# Recognizing a carrier domain: a minibinder, swap by swap

A serine set between an aspartate and a leucine, at the start of a helix, is the landmark of this site. The target is a carrier domain-containing protein from an unclassified Acidobacteriota bacterium. All structures and binding effects described here were computed, and none was measured.

Target sequence: MISDVKAKIKEFIMTEVSPDLHLERIDDRESLVESGIMDSLGVLKIMAFLDEAFGVDLSSGEIKLENFKDVQTICDLVEKERAS

Starting binder, 94 residues: SEADEDVEIALTFLKKMIRRAAAQGRRIIIILGDREESRVVADELKSYLEENPDLKDVAVVANKSEESAEEAAEKLLELNPDKPVLIIILSFDN

Modelled complex:
């Protein structure tokens, strides 16, 4: 389900990307990069997670930092690629 | 360490993306940031490309500050202009 995807992305960020920040929640539109939650390796870990967990083929277009600006944007990317 | 683990995850994924691009008849350009971990990833990917010459016409890897990064990307794009390209730009300027 769509809401399940967003929840899994948030959980992955809190537990695998930024465990040292001890985040209890992430708002859908909270900046991930500008806030310091995620750096470039964090983006690569997210990309690896999306590929493995949802079968998202990220090779189909241009991937930019702005695609990972917040959880909602990441979720939209997953839904776009899965619909293709 | 956690940093070493992050580098290994990123490296494994990027090698997978390069091989996927090769198998799909695509090109891939990977521009990483200049932090120590990103430089390690880029250096290891460059070594991987040197060890696998069949990939040199498929992939370019560089850090953002590298003087030749743009030139290398342009040469790759000119080599097979009809093949699709994936561009991954993960250089943070903060």
């Amino acid at each position: 389900m769509i809401s399940d995807v967003k929840a899994k992305i948030k959980e992955f960020i809190m537990t695998e990307v930024s465990p040292d920040l001890h985040l209890e929640r992430i708002d859908d539109r909270e900046s991930l990069v500008e806030s310091g939650i995620m750096d470039s390796l964090g983006v690569l870990k997210i990309m690896a997670f999306l590929d493995e967990a949802f079968g998202v083929d990220l090779s189909s277009g241009e991937i930019k930092l702005e695609n990972f600006k917040d959880v909602q944007t990441i979720c939209d990317l997953v839904e776009k690629e899965r619909a293709s | 360490s956690e940093a070493d683990e992050d580098v290994e995850i990123a490296l494994t994924f990027l090698k997978k993306m390069i091989r996927r691009a090769a198998a799909q008849g695509r090109r891939i350009i990977i521009i990483l940031g200049d932090r120590e971990e990103s430089r390690v990833v880029a250096d290891e990917l460059k070594s991987y490309l040197e060890e696998n010459p069949d990939l040199k016409d498929v992939a370019v890897v560089a850090n953002k500050s590298e003087e030749s990064a743009e030139e290398a990307a342009e040469k790759l794009l000119e080599l097979n202009p009809d093949k699709p390209v994936l561009i991954i730009i993960l250089s943070f300027d903060n």

The serine is the target's S40. Initially, the binder's first helix lay along target L44, K45, M47 and A48, with salt bridges to K45, D51 and D57. Its third strand paired with the backbone of target I63, and the following loop rested near S40. Every swap below was made in the binder.

## Round 1: A21S

A21S was predicted to improve on the starting design and was carried forward. Neither side chain at this first-helix position touched the target steadily, so the effect was presumably indirect. Binder I87 gained a backbone hydrogen bond to target G61 and packing against E62, and binder R26 formed a salt bridge with target D57. Binder M17 and Q24 lost contact with target S59.

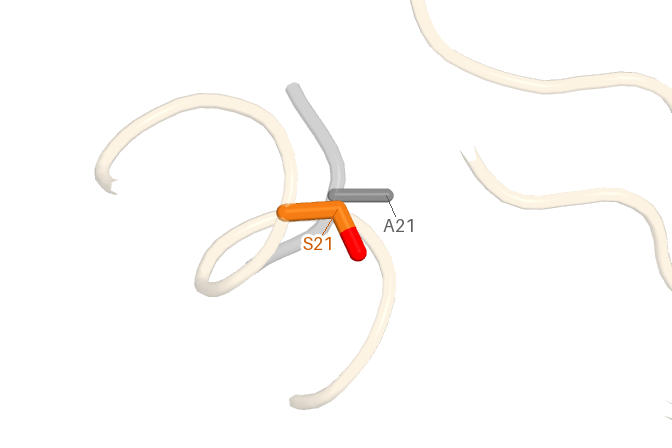
A21S, with no target residue near enough to draw; close-ups show the old side chain gray, the new orange and target residues blue. Here and below, any dashes link polar atoms that lie close in one sampled model; only those that persist from model to model count as bonds in the text.

## Round 2: L86Y

The L86Y variant was expected to lose much affinity against the best design so far. Leucine, on the third strand, had packed against target L58 and I63, whereas tyrosine lay against S60 and G61. Binder I87 lost its hold on target G61 and E62, suggesting that the bulky ring disturbed the strand pairing.

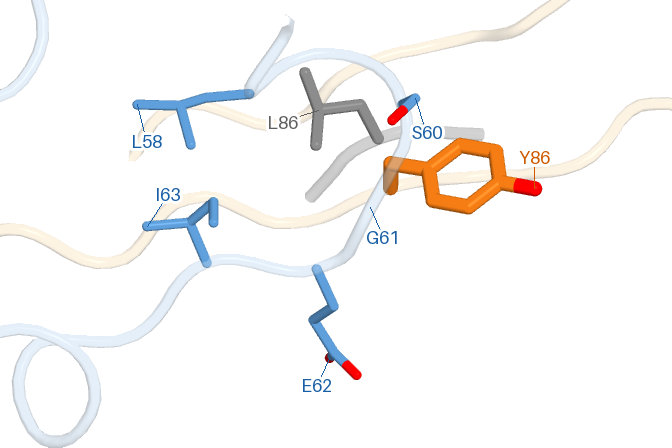
L86Y beside target L58, S60, G61, E62 and I63.

## Round 3: E37N, I88M and L90Y

Binding-wise, the variant with E37N, I88M and L90Y was modelled as severely impaired. The original residues had packed against target L41, I63, and V43 and L44, respectively. No reliable bound arrangement emerged afterwards, and no single swap could be blamed.

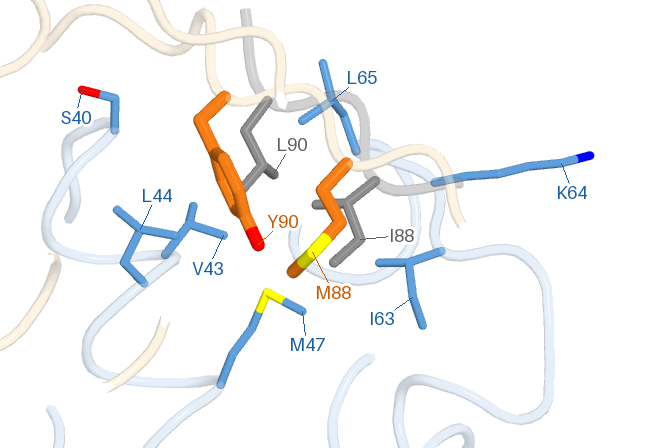
L90Y and I88M near target V43, L44, M47 and I63.

## Round 4: I9Q

I9Q appeared to impair predicted binding. The first-helix isoleucine had leaned on target K45, which glutamine only grazed. Lysine has a long hydrocarbon stem beneath its charge, and a nonpolar neighbor probably suited that stem better.

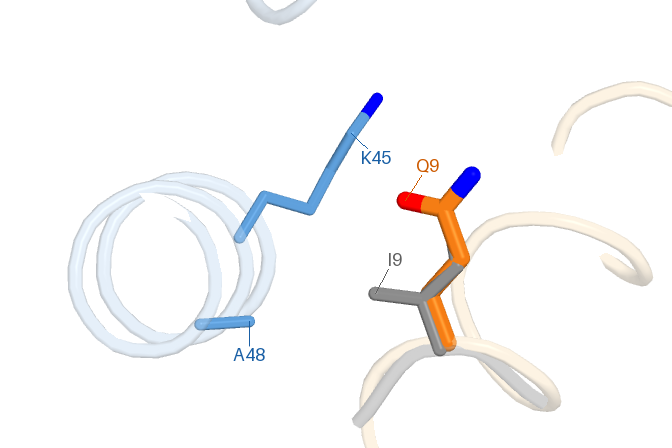
I9Q beside target K45 and A48.

## Round 5: F13M, L86V and F92Y

Taken together, F13M, L86V and F92Y disfavored computed binding. Methionine kept target M47 and A48 but not D51, valine gave up leucine's packing on L58 and I63, and tyrosine traded S40 for M38. Binder R20 also lost its salt bridge to target D51. The individual costs could not be separated.

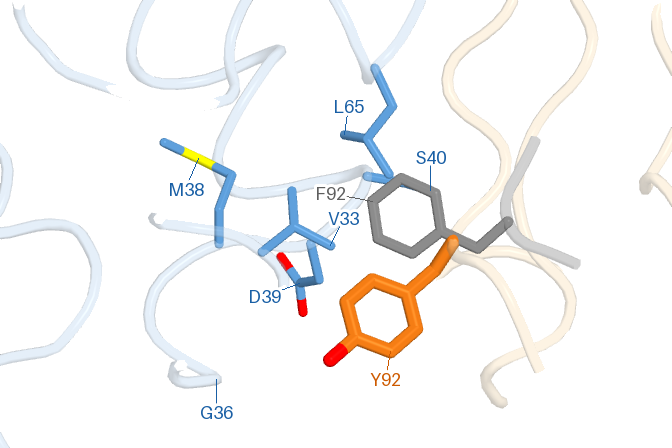
F92Y among target V33, M38, D39, S40 and L65.

## Round 6: F13M

F13M alone was a large predicted regression from the best design so far. Methionine still reached target M47 and A48, but the binder shifted, losing links to target D51, D57 and I63. Phenylalanine's broad, rigid ring may have seated the first helix in a way a flexible chain could not.

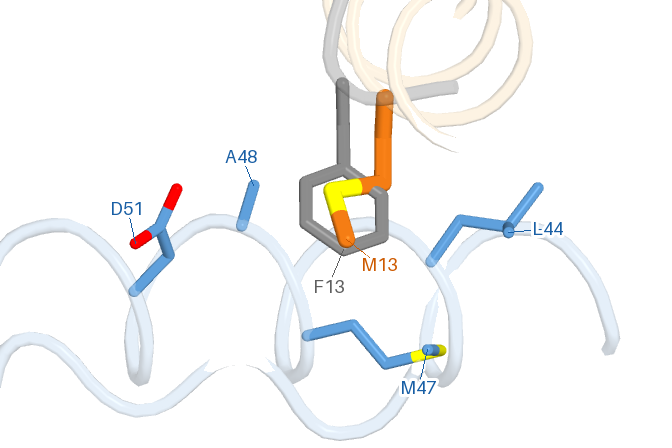
F13M facing target L44, M47, A48 and D51.

## Round 7: I87V

The I87V variant was expected to keep about the same affinity and was not retained. Valine preserved the backbone hydrogen bonds to target G61 and I63 and the packing on E62. Both residues are β-branched and suit a strand, so the missing carbon apparently mattered little.

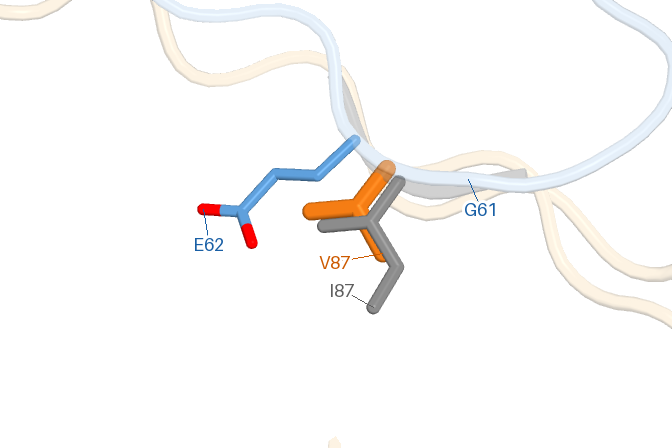
I87V beside target G61 and E62.

## Round 8: E2K, S38E and L86S

With E2K, S38E and L86S, modelled binding improved, and this became the best design so far. At the tip of the first helix, where glutamate had made no lasting contact, lysine hydrogen-bonded to the backbone of target V17 and packed on P19, despite the nearby positive K45. Binder E38 kept a hydrogen bond to target S40 and added packing. Binder S86 exchanged nonpolar contacts for a hydrogen bond to the backbone of target S59.

The strand pairing also lengthened, with binder I89 bonding to target L65, while binder R26 moved from target D57 to S60. The credit belonged to the swaps as a group.

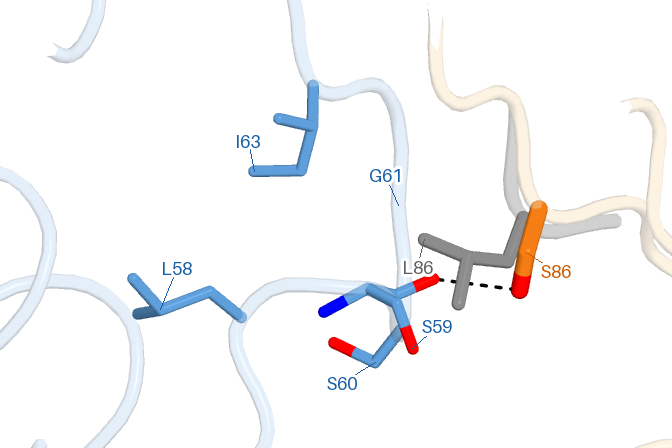
L86S beside target L58, S59, S60, G61 and I63.

## Round 9: F13K

F13K appeared to weaken predicted binding. Lysine kept target M47 and A48 and added a salt bridge to D51, but lost L44, and binder I87 slipped from target G61 and E62. As with methionine, a flexible chain seemed a poor substitute for the ring, even with a complementary charge.

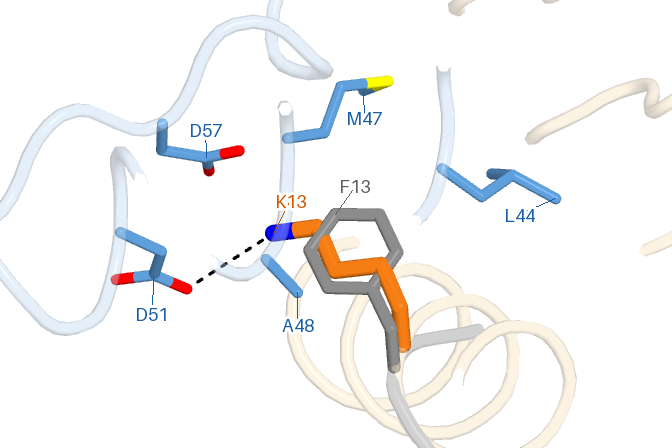
F13K facing target L44, M47, A48, D51 and D57.

## Round 10: R20L

Taken on its own, R20L strongly disfavored computed binding. This first-helix arginine had formed salt bridges with target D51 and D57, which leucine cannot do. The variant had no dependable placement on the target, suggesting that those charge pairs anchored the helix.

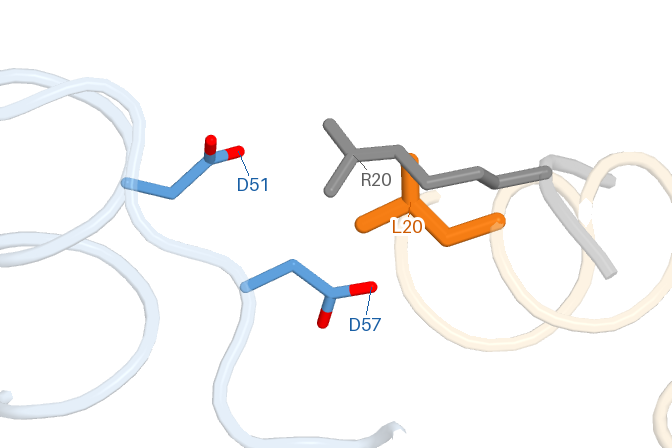
R20L opposite target D51 and D57.

## Round 11: V7R, L14F and L32Y

V7R, L14F and L32Y together were a large predicted regression. Binder L14 had packed on target L44, while binder V7 and L32 had only brushed target L41 and L44, respectively. All the replacements were larger, so crowding was plausible, but the complex was too uncertain to show it.

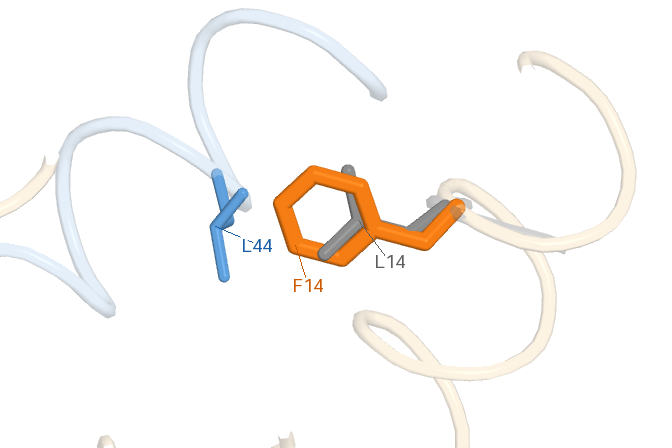
L14F beside target L44.

## Round 12: K2R, R26Y and I87L

The variant with K2R, R26Y and I87L was expected to lose affinity. Arginine kept lysine's contacts and added a salt bridge to target D20. However, tyrosine lost the hydrogen bond to the backbone of target S60, and leucine lost the one to G61. Those losses may have outweighed the gain, though no swap was isolated.

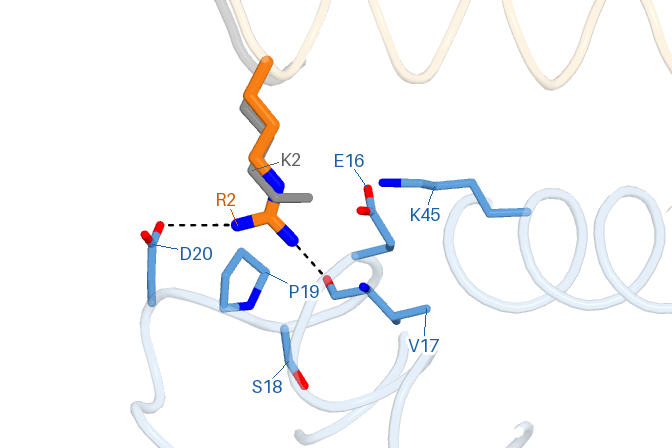
K2R near target V17, P19, D20 and K45.

## Round 13: V7L

Binding-wise, the V7L variant was modelled as essentially unchanged and was not retained. Leucine, like valine, only skimmed target L41, as befits a position at the rim of the interface. Binder R35 lost its salt bridge to target D39 without evident net cost.

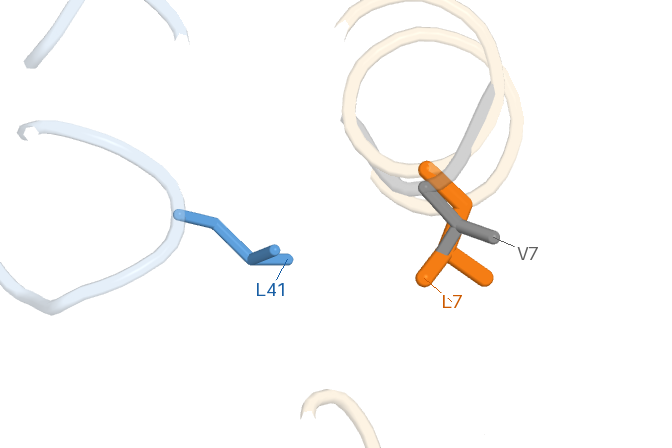
V7L beside target L41.

## Round 14: L14F

L14F appeared to impair predicted binding severely. Phenylalanine still packed on target L44, and only the packing of binder R26 on target S60 was lost. The contacts did not explain so large a drop, though the ring may have fitted poorly in leucine's space.

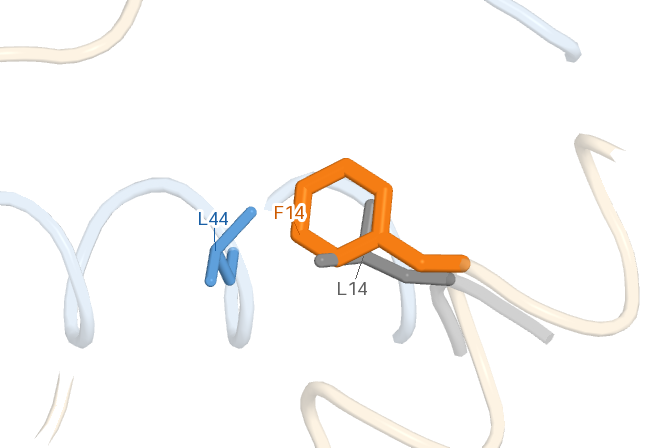
L14F alone, against target L44.

## Round 15: D6S

Taken on its own, D6S was roughly neutral for computed binding and was not retained. This first-helix position kept its packing on target L41, and its salt bridge to K45 became a hydrogen bond. Binder K2 gained a salt bridge to target D20, which may have compensated.

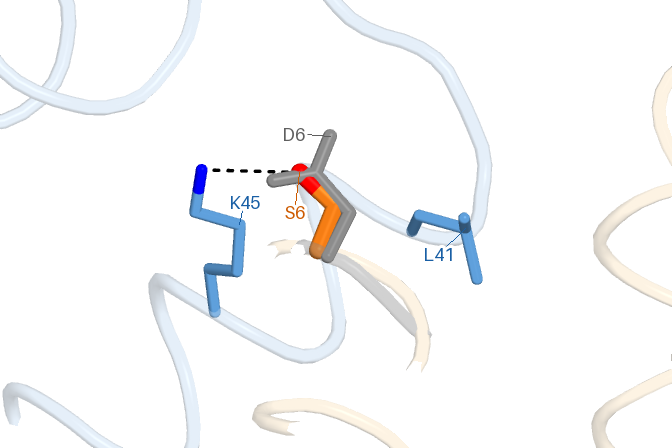
D6S beside target L41 and K45.

## Round 16: F92K

F92K was a predicted improvement on the best design so far and was carried forward. In the loop after the third strand, phenylalanine had touched target V33, D39, S40 and L65, whereas lysine kept only L65. The contacts did not account for the gain, but the ring was evidently dispensable.

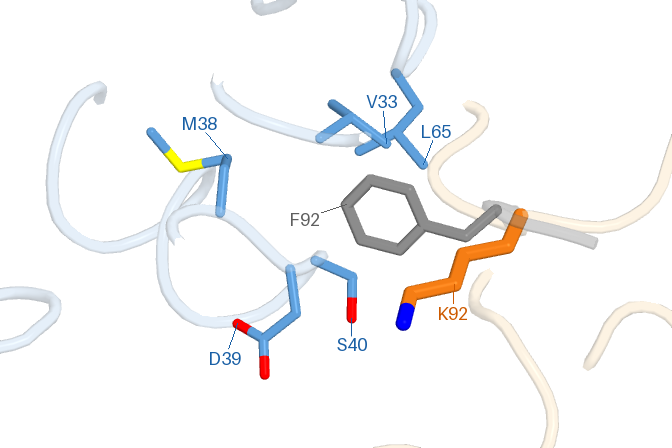
F92K near target V33, M38, D39, S40 and L65.

## What this target wants from a binder

The best design overall carried E2K, A21S, S38E, L86S and F92K. It was predicted to bind far better than the starting design, with a confidently modelled interface.

Final binder: SKADEDVEIALTFLKKMIRRSAAQGRRIIIILGDREEERVVADELKSYLEENPDLKDVAVVANKSEESAEEAAEKLLELNPDKPVSIIILSKDN

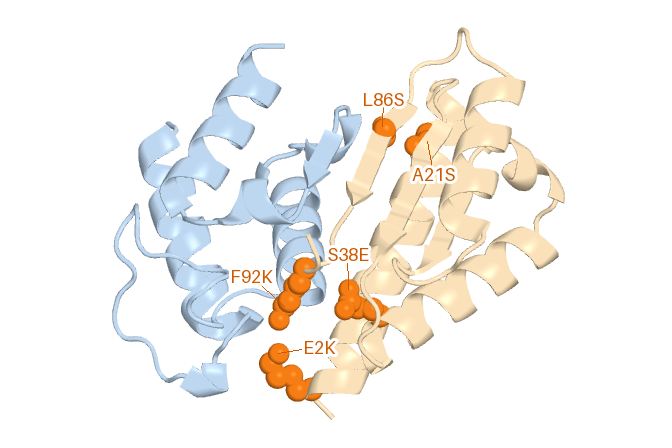
The final complex, with the target pale blue, the binder pale orange and changed side chains as orange spheres.

The predictions favor a well-fitted nonpolar face on the binder's first helix: an aromatic ring at 13 over target L44, M47 and A48, leucine at 14 against L44, and isoleucine at 9 along K45. Beside these, they favor arginine at binder position 20 to meet target D51 and D57.

They also favor strand pairing between binder positions 87 and 89 and target G61, I63 and L65, with a β-branched residue at 87. Lysine was preferred to phenylalanine at binder position 92, and serine helped at 21. Binder K2, E38 and S86 were supported only as a set, while positions 6 and 7 tolerated the modest changes tried.

The predictions argue against aromatic bulk at binder positions 14 and 86, flexible substitutes at 13, a polar amide at 9, and removing the charge at 20.